Researcher: The target is a nucleotidyltransferase from Clostridium, with this sequence: MKLEEKLGIKKELLIQIQKTFSKFKNVDRAVVFGSRARGDYKYNSDIDIAILGDDITSRDFNSICDGLNQLNTAFTFDTLNMKNISKTGLKDNIEREGIVIYDAGES

The starting minibinder is: SLLARAQAAAENLKRLFKEGGVDGEPARELQEKIEDFLNTLTPEAARHLVKAAKRFMKKVDDGEIELTPEQKKALLEFLEAGHKYVEASQ

Predicted starting complex, target first:
């Protein structure tokens, strides 16, 4: 199953999401989690994304969120910086169920 | 057509919110986006309205805003029709 099909989004949207992350050299990886990773999403479920990188600044994070929100799509994004997650249960769930959608090392 | 369905759903939403007297700052924002979409009928305006409607629905779900069942149904119907129109227009 293709990645975009697993996530329930068009390939063109996935490419635009990946392109958004590629503009920020301090983003090492991005993973989709939540209902889209589990496969129990609804047609309009949020796209939950955790980003990973040791040097992601608050300015970078805000710019990433703005860039995603400007994409030409009806979907909304719920974006988290992995290092700022304090709840161990949430962090473990993301590590266990997360689907990698962007990896700077594989460009 | 997907545009016609989104337009009809937005018109129904506008009517039910006006008849029900839904007001306040969140309602005013939503109404402005409804008017912008109905005056332009563009995918861009629809996208802005869909996103505003999602924010409004979150306030309804959180208990900050109370809607009648008919008003909530109209909001949900617009969310579906608007989403389909926007996504088909890419």
């Amino acid at each position: 199953m293709k990645l975009e099909e697993k996530l329930g989004i068009k390939k063109e949207l996935l490419i635009q999401i990946q392109k958004t992350f590629s503009k920020f050299k301090n983003v090492d990886r991005a993973v989709v989690f939540g209902s889209r990773a589990r496969g129990d999403y609804k047609y309009n479920s949020d796209i939950d994304i955790a980003i990973l990188g040791d040097d992601i600044t608050s300015r970078d994070f805000n710019s990433i969120c703005d860039g995603l929100n400007q994409l030409n799509t009806a979907f909304t994004f719920d974006t988290l910086n992995m290092k700022n997650i304090s709840k161990t249960g949430l962090k473990d769930n993301i590590e266990r169920e997360g689907i990698v959608i962007y990896d700077a090392g594989e460009s | 057509s997907l545009l016609a369905r989104a337009q009809a759903a937005a018109e129904n939403l506008k009517r039910l919110f006006k008849e029900g007297g839904v007001d306040g700052e969140p309602a005013r924002e939503l109404q402005e986006k409804i008017e912008d979409f109905l005056n332009t009928l563009t995918p861009e305006a629809a996208r802005h309205l869909v996103k505003a409607a999602k924010r409004f629905m979150k306030k309804v779900d959180d208990g900050e805003i109370e809607l009648t069942p008919e008003q909530k149904k109209a909001l949900l119907e617009f969310l579906e029709a608007g989403h389909k129109y926007v996504e088909a227009s890419q």

Modeller: Every structure and every effect on binding we discuss is a computational prediction, not a measurement.

Researcher: The binder's Gln90, in the loop at its tail, hydrogen-bonds to the backbone of target Asn72. What's the verdict on Gln90 to Asn?

Modeller: Favourable: predicted binding improves, and this mutant becomes the parent, the design that further swaps are made on. Asn90 keeps that bond, rests against Asn72 and adds a hydrogen bond to target Lys10. The shorter amide probably fits better between them.

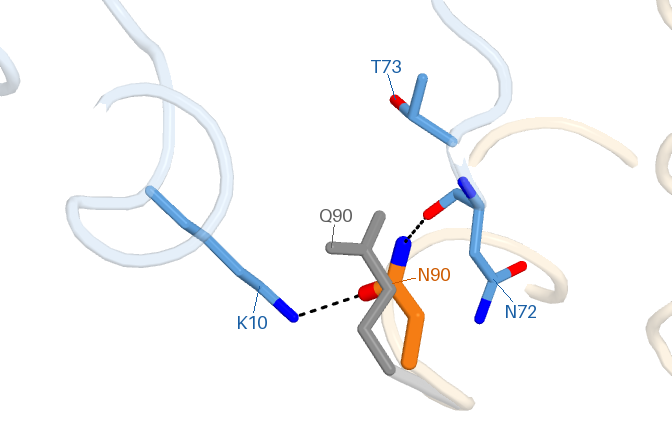
Gln90 to Asn, with the old side chain in gray, the new one in orange, and target Lys10, Asn72 and Thr73 in blue. Dashes in these pictures mark polar contacts in a single prediction; a bond that most other predictions lack is treated as absent in the text.

Researcher: His83, on binder helix 4, lies against target Tyr43, Asn44, Ala74 and Phe75 and hydrogen-bonds to Tyr43's backbone. I'm curious whether His83 to Asn leaves the target bound more firmly than the parent does.

Modeller: No, far less firmly in the prediction, so His83 stays. The mutant cannot be placed reliably on the target. Asparagine may be too small to span these two target loops.

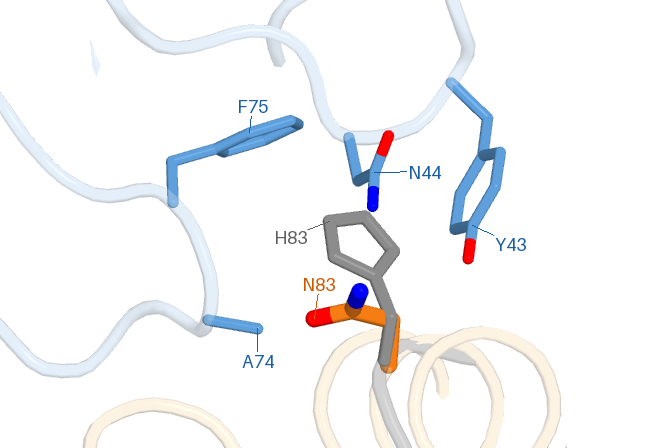
His83 to Asn, laid onto the parent's pose, with target Tyr43, Asn44, Ala74 and Phe75.

Researcher: At that same site, can you tell me whether binding gets worse or better with His83 to Phe?

Modeller: Worse, by the prediction, and the parent stands. Phenylalanine touches the same residues, but the hydrogen bond to target Tyr43 goes, as does the one from binder Glu80's backbone. A ring alone seems insufficient without histidine's polar nitrogens.

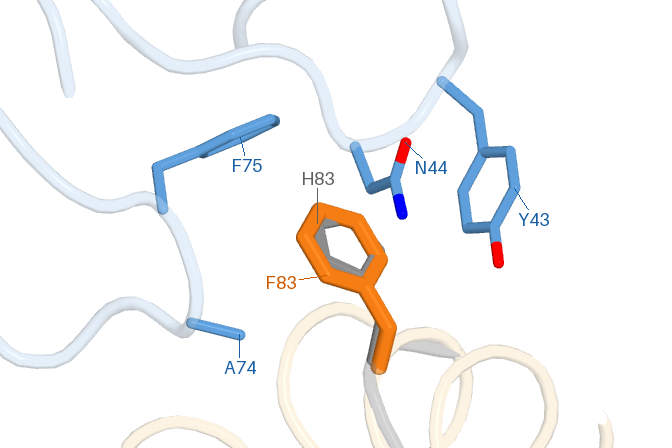
His83 to Phe, among target Tyr43, Asn44, Ala74 and Phe75.

Researcher: Binder Glu80, on helix 4, leans on target Tyr43 besides making that backbone bond. Is the Glu80 to Tyr mutant a weaker or stronger partner?

Modeller: Stronger, it appears from the modelling, and it becomes the parent. Tyr80 keeps those contacts, perhaps offering Tyr43 a broader surface. Meanwhile binder Lys54 leaves the backbone of target Ala74, forming a salt bridge with target Asp46 and hydrogen bonds to Thr76 and the Asn44 backbone.

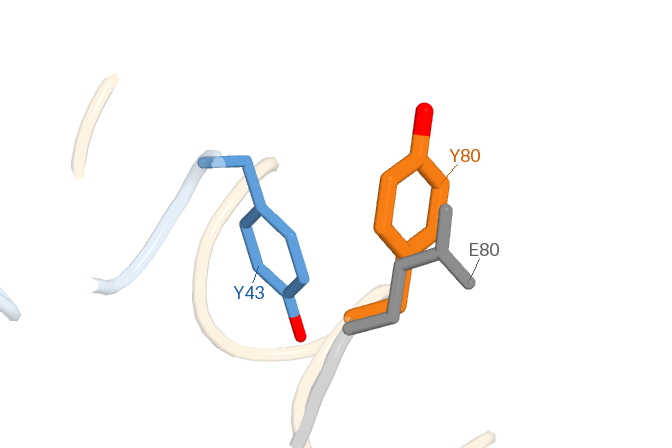
Glu80 to Tyr, beside target Tyr43.

Researcher: Binder Asn90 bonds to target Lys10 and Asn72. With the reverse swap, Asn90 to Gln, does this parent still hold the target as well?

Modeller: No, it is predicted to hold on less well, so Asn90 stays. Glutamine keeps the Asn72 contacts but loses the Lys10 bond, and binder Lys54 trades its bridge with target Asp46 for a bond to Ala74's backbone. Amide length again seems to matter.

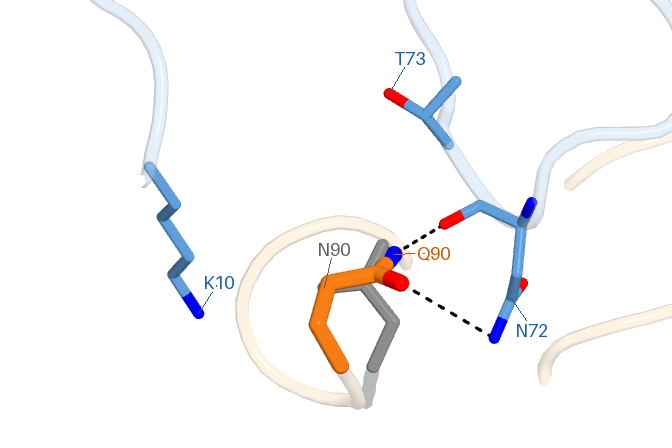
Asn90 to Gln, near target Lys10, Asn72 and Thr73.

Researcher: Leu76, on binder helix 4, only grazes target Tyr43. How would you describe the impact of Leu76 to Asp?

Modeller: Strongly positive for predicted binding, and this mutant is the new parent. Asp76 also hardly reaches Tyr43, so the contacts don't explain the gain.

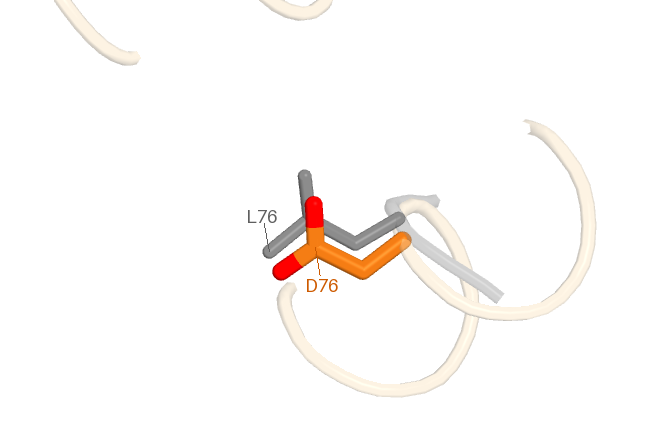
Leu76 to Asp, with no target residue near enough to draw.

Researcher: Val86, on binder helix 4, sits against target Thr73 and Ala74. What's the verdict on Val86 to Lys?

Modeller: Unfavourable, with much weaker predicted binding, so Val86 stays. Lysine adds a hydrogen bond to target Asn72, and binder Arg47 and His83 gain bonds to the target's backbone. But binder Lys51 loses its bond to target Thr73's backbone, and binder Asn90 its bond to target Lys10. The longer side chain may shift the interface.

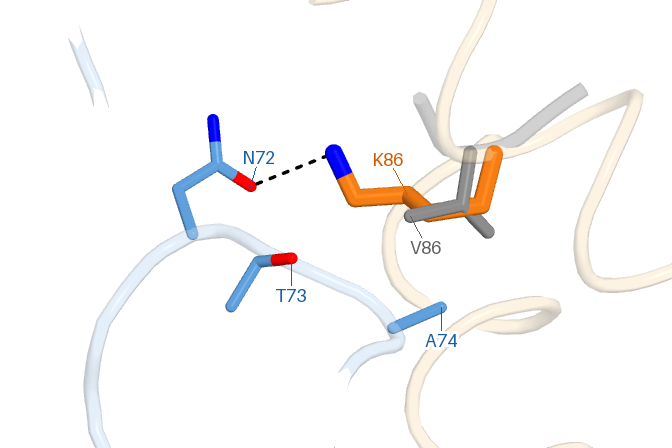
Val86 to Lys, beside target Asn72, Thr73 and Ala74.

Researcher: In this parent, binder His83 still touches target Tyr43, Asn44, Ala74 and Phe75, though without its hydrogen bond. I'm curious whether His83 to Asp leaves the target bound more firmly.

Modeller: No, far less firmly as modelled, and His83 is kept. No dependable bound arrangement emerges. Aspartate probably underfills the site and puts a charge beside nonpolar groups.

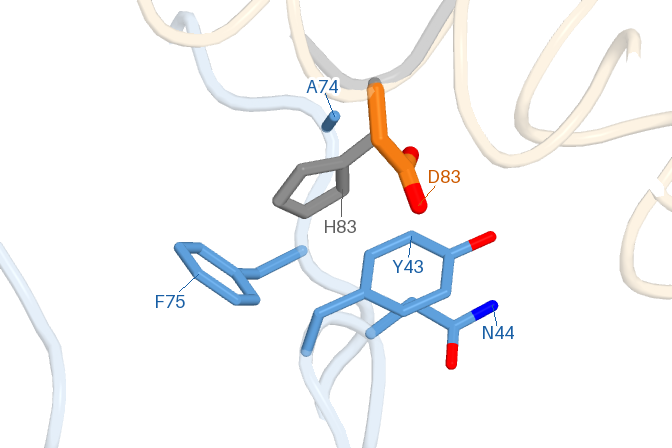
His83 to Asp, laid onto the parent's pose, with target Tyr43, Asn44, Ala74 and Phe75.

Researcher: Glu87, on binder helix 4, nestles against target Thr73, Ala74 and Phe75. It hydrogen-bonds to Thr73 and the Ala74 backbone, while its own backbone bonds to target Lys10. Does binding get worse or better with Glu87 to Phe?

Modeller: Much worse, the prediction says, so Glu87 stays. How this mutant would sit is uncertain. A phenyl ring cannot replace the carboxylate's hydrogen bonds, which likely anchor that target loop.

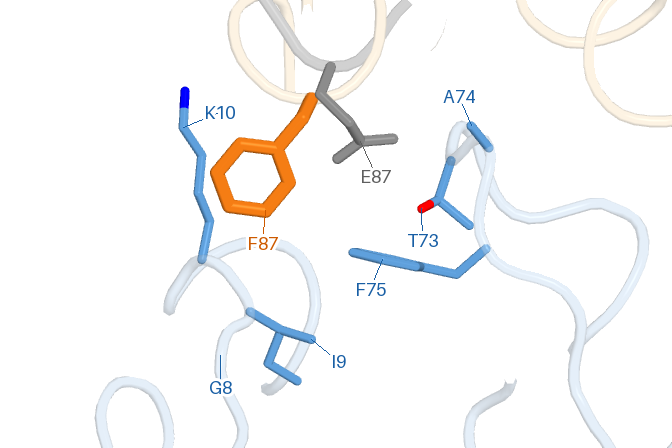
Glu87 to Phe, with target residues including Lys10, Thr73, Ala74 and Phe75.

Researcher: Lys54, on binder helix 3, pairs with target Asp46 and bonds to Thr76 and the Asn44 backbone. Is the Lys54 to Arg mutant a weaker or stronger partner?

Modeller: Weaker, it appears from the prediction, and Lys54 remains. Arginine keeps those interactions, but binder Lys58 loses its own salt bridge with Asp46, and binder Lys51 no longer rests on Thr76. The bulkier charged group may crowd its neighbours.

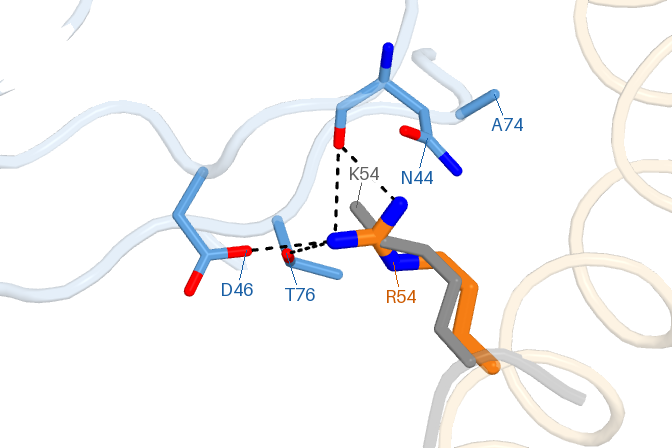
Lys54 to Arg, facing target Asn44, Asp46, Ala74 and Thr76.

Researcher: Binder Asn90 links target Lys10 and Asn72. Does the Asn90 to Asp mutant hold the target as well as before?

Modeller: No, its computed hold is far weaker, so Asn90 stays. Asp90 makes only glancing contact, and binder Val86 and Glu87 lose their contacts with target Thr73, although binder Arg47 and His83 gain hydrogen bonds. Aspartate lacks the amide donor that probably serves Asn72's backbone.

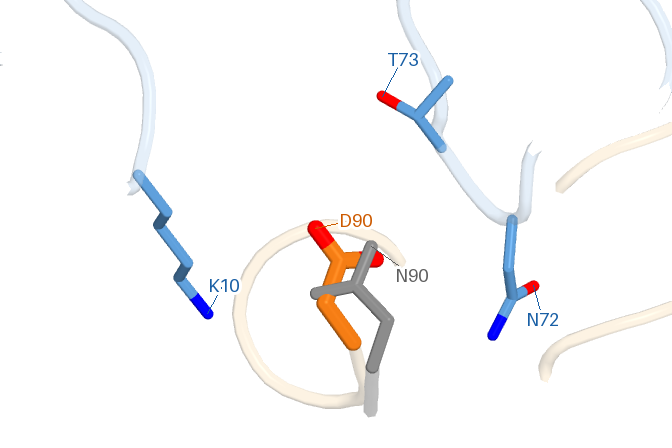
Asn90 to Asp, near target Lys10, Asn72 and Thr73.

Researcher: Binder Asp76 just brushes target Tyr43. How would you describe the impact of Asp76 to Gly?

Modeller: Negative for predicted binding, and Asp76 is retained. Glycine has equally little contact, so the interface offers no explanation. Since leucine and glycine both trail aspartate, its charge might help indirectly.

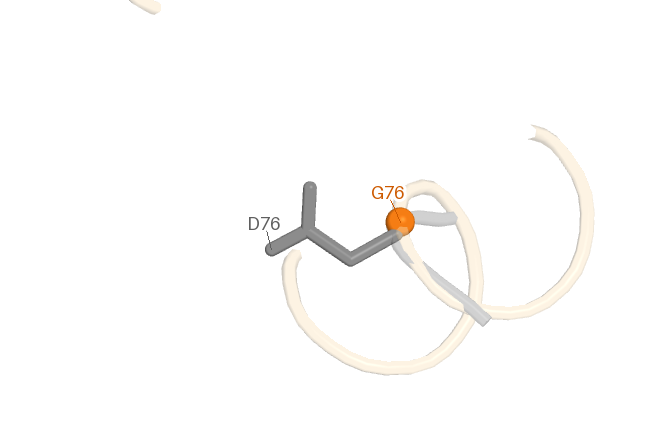
Asp76 to Gly, with no target residue close enough to show.

Researcher: Binder His83 sits between the target loops carrying Tyr43 and Ala74. What's the verdict on His83 to Asn in the present parent?

Modeller: Unfavourable again, with far weaker predicted binding, so the parent is unchanged. Asn83 touches target Tyr43 and Ala74 but no longer Asn44 or Phe75. Binder Lys54 also loses its bonds to target Asp46 and Thr76. This supports the idea that histidine's ring fills the site.

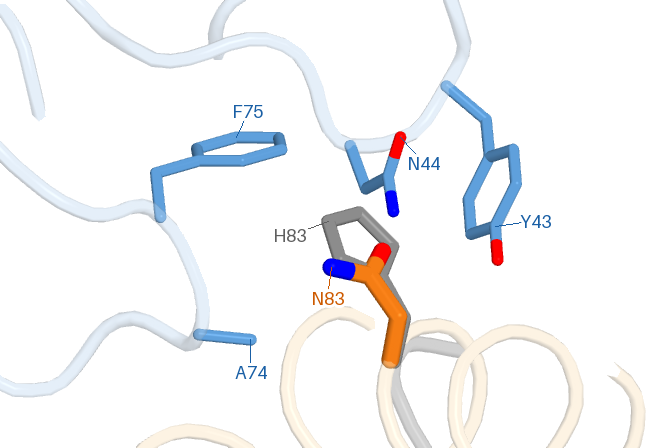
His83 to Asn, among target Tyr43, Asn44, Ala74 and Phe75.

Researcher: Binder Glu87 hydrogen-bonds to target Thr73, Ala74 and Lys10. I'm curious whether Glu87 to Ile leaves the target bound more firmly.

Modeller: No, far less firmly by the computation, and Glu87 stays. There is no trustworthy placement to read contacts from. With both an aromatic and a branched hydrocarbon faring badly, this site probably needs a hydrogen-bond acceptor.

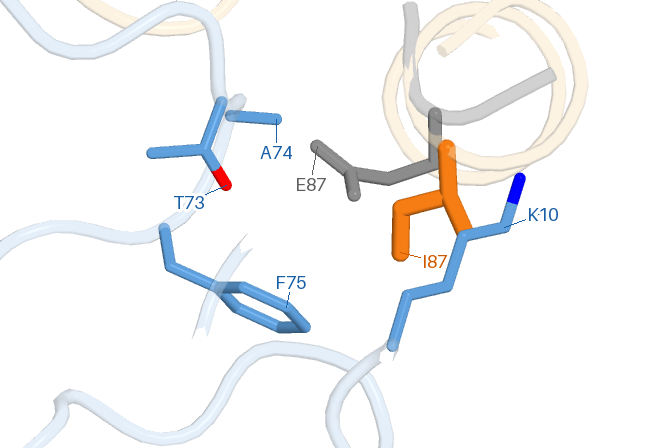
Glu87 to Ile, beside target Lys10, Thr73, Ala74 and Phe75.

Researcher: Binder Val86 rests on target Thr73 and Ala74. Can you tell me whether binding gets worse or better with Val86 to Ile?

Modeller: Much worse, as modelled, so valine is kept. Isoleucine touches the same residues, and binder Asn90 gains a bond to target Asn72. Yet as with lysine here, binder Lys51 and Asn90 lose their respective bonds to target Thr73 and Lys10. Even one extra carbon seems too much.

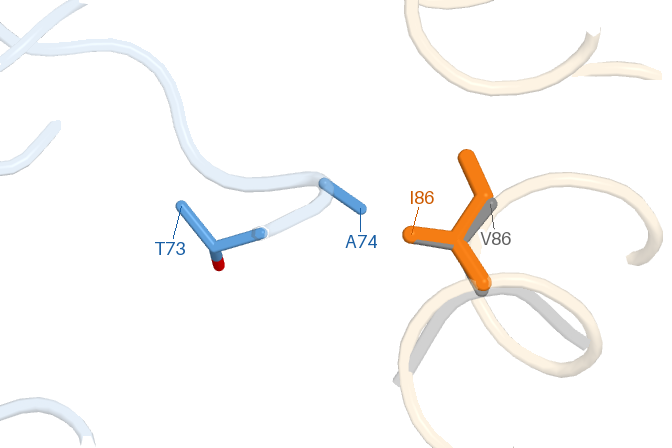
Val86 to Ile, against target Thr73 and Ala74.

Researcher: Ala88, on binder helix 4, scarcely reaches target Lys10. Is the Ala88 to Ser mutant a weaker or stronger partner?

Modeller: Apparently neither: predicted binding is about the same, and the parent keeps Ala88. Serine makes no lasting contact with the target, which may be why the swap matters so little.

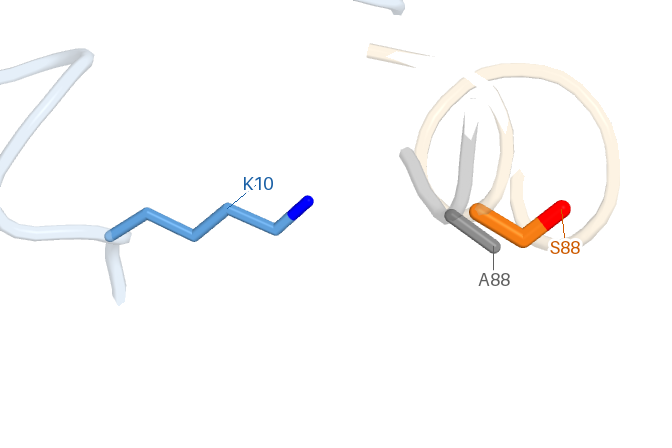
Ala88 to Ser, near target Lys10.

Researcher: Binder Tyr80 lies against target Tyr43 and bonds to it through its own backbone. Does the Tyr80 to Glu mutant still hold on as well?

Modeller: No, it is expected to hold on less well, so Tyr80 stays. Glutamate keeps the Tyr43 contacts, but binder Lys54 loses its bridge with target Asp46 and its packing against Thr76. That bridge accompanies tyrosine in both directions of this swap, suggesting that some of the benefit is indirect.

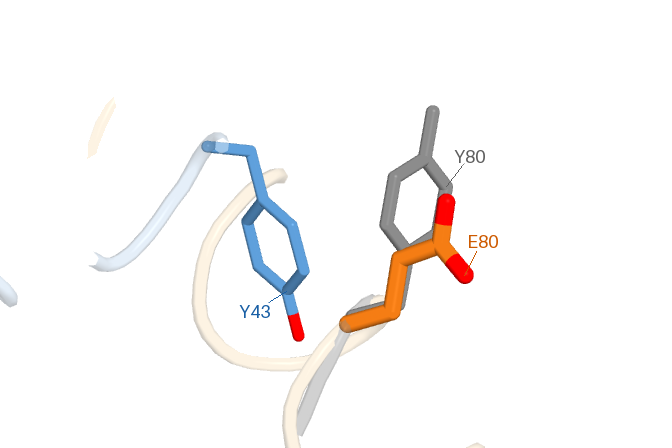
Tyr80 to Glu, beside target Tyr43.

Researcher: Leu79, on binder helix 4, has only marginal contact with target Tyr43. How would you describe the impact of Leu79 to Phe?

Modeller: Strongly negative in the prediction, and Leu79 remains. Phe79 is just as peripheral, but binder Lys58 loses its bridge with target Asp46, and binder Asn90 its bond to target Lys10. The ring may disturb how the binder's helices sit together.

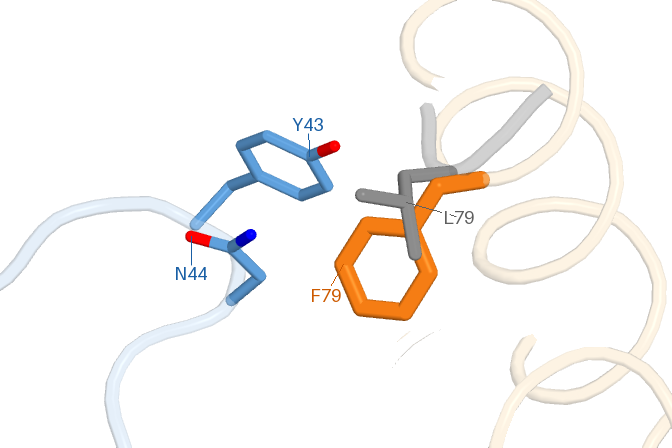
Leu79 to Phe, near target Tyr43 and Asn44.

Researcher: At that same position on the edge of target Tyr43, what's the verdict on Leu79 to Val?

Modeller: Unfavourable, with far weaker computed binding, so Leu79 stays. Valine only skims target Tyr43 and Asn44. Some hydrogen bonds appear elsewhere, but binder Lys54 loses its bonds to target Asn44 and Asp46, and binder Lys51 comes off target Thr76. With larger and smaller residues both costly, leucine's shape may support the binder's own packing.

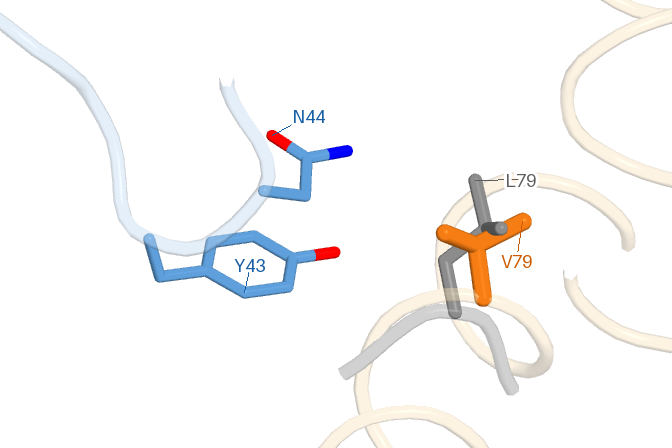
Leu79 to Val, near target Tyr43 and Asn44.

Researcher: Which design comes out best overall?

Modeller: The one carrying Leu76 to Asp, Glu80 to Tyr and Gln90 to Asn. It is predicted to bind far better than the starting design, and its interface is modelled with confidence. Its sequence is: SLLARAQAAAENLKRLFKEGGVDGEPARELQEKIEDFLNTLTPEAARHLVKAAKRFMKKVDDGEIELTPEQKKALDEFLYAGHKYVEASN

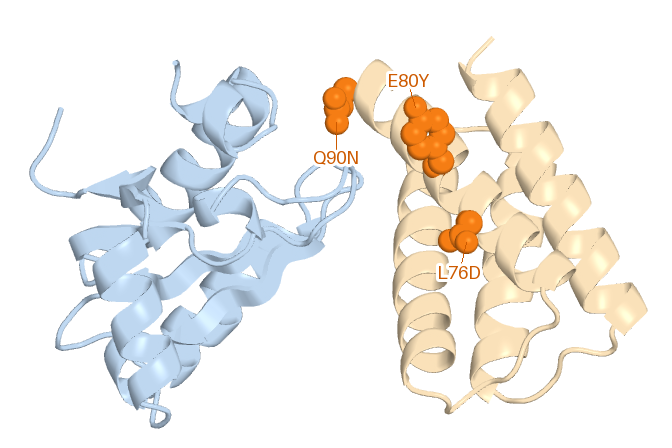
The whole final complex, with the target in pale blue, the binder in pale orange and the side chains that differ from the start as orange spheres.

Researcher: So what does this target want from a binder?

Modeller: The predictions favour closely fitted side chains on two helices, set against a site made mostly of target loops. On binder helix 4, that means histidine's polar ring at 83 between the Tyr43 and Ala74 loops, and glutamate at 87 to hydrogen-bond with target Thr73 and Ala74. Compact valine suits 86, and tyrosine suits 80, against target Tyr43. At the binder's tail, the short amide of Asn90 links target Lys10 and Asn72.

On binder helix 3, the favoured design has Lys54 and Lys58 pairing with target Asp46, while binder Arg47 and Lys51 meet the target stretch from Asn69 to Thr76. The predictions also prefer aspartate at binder position 76 and leucine at 79, although both hardly touch the target.

They argue against small side chains or a nonpolar ring at 83, hydrophobic residues at 87, extra bulk at 86 or 54, a longer or acidic residue at 90, and resizing 79. A swap that keeps or adds contacts locally can still weaken predicted binding, so judge each one across the whole interface.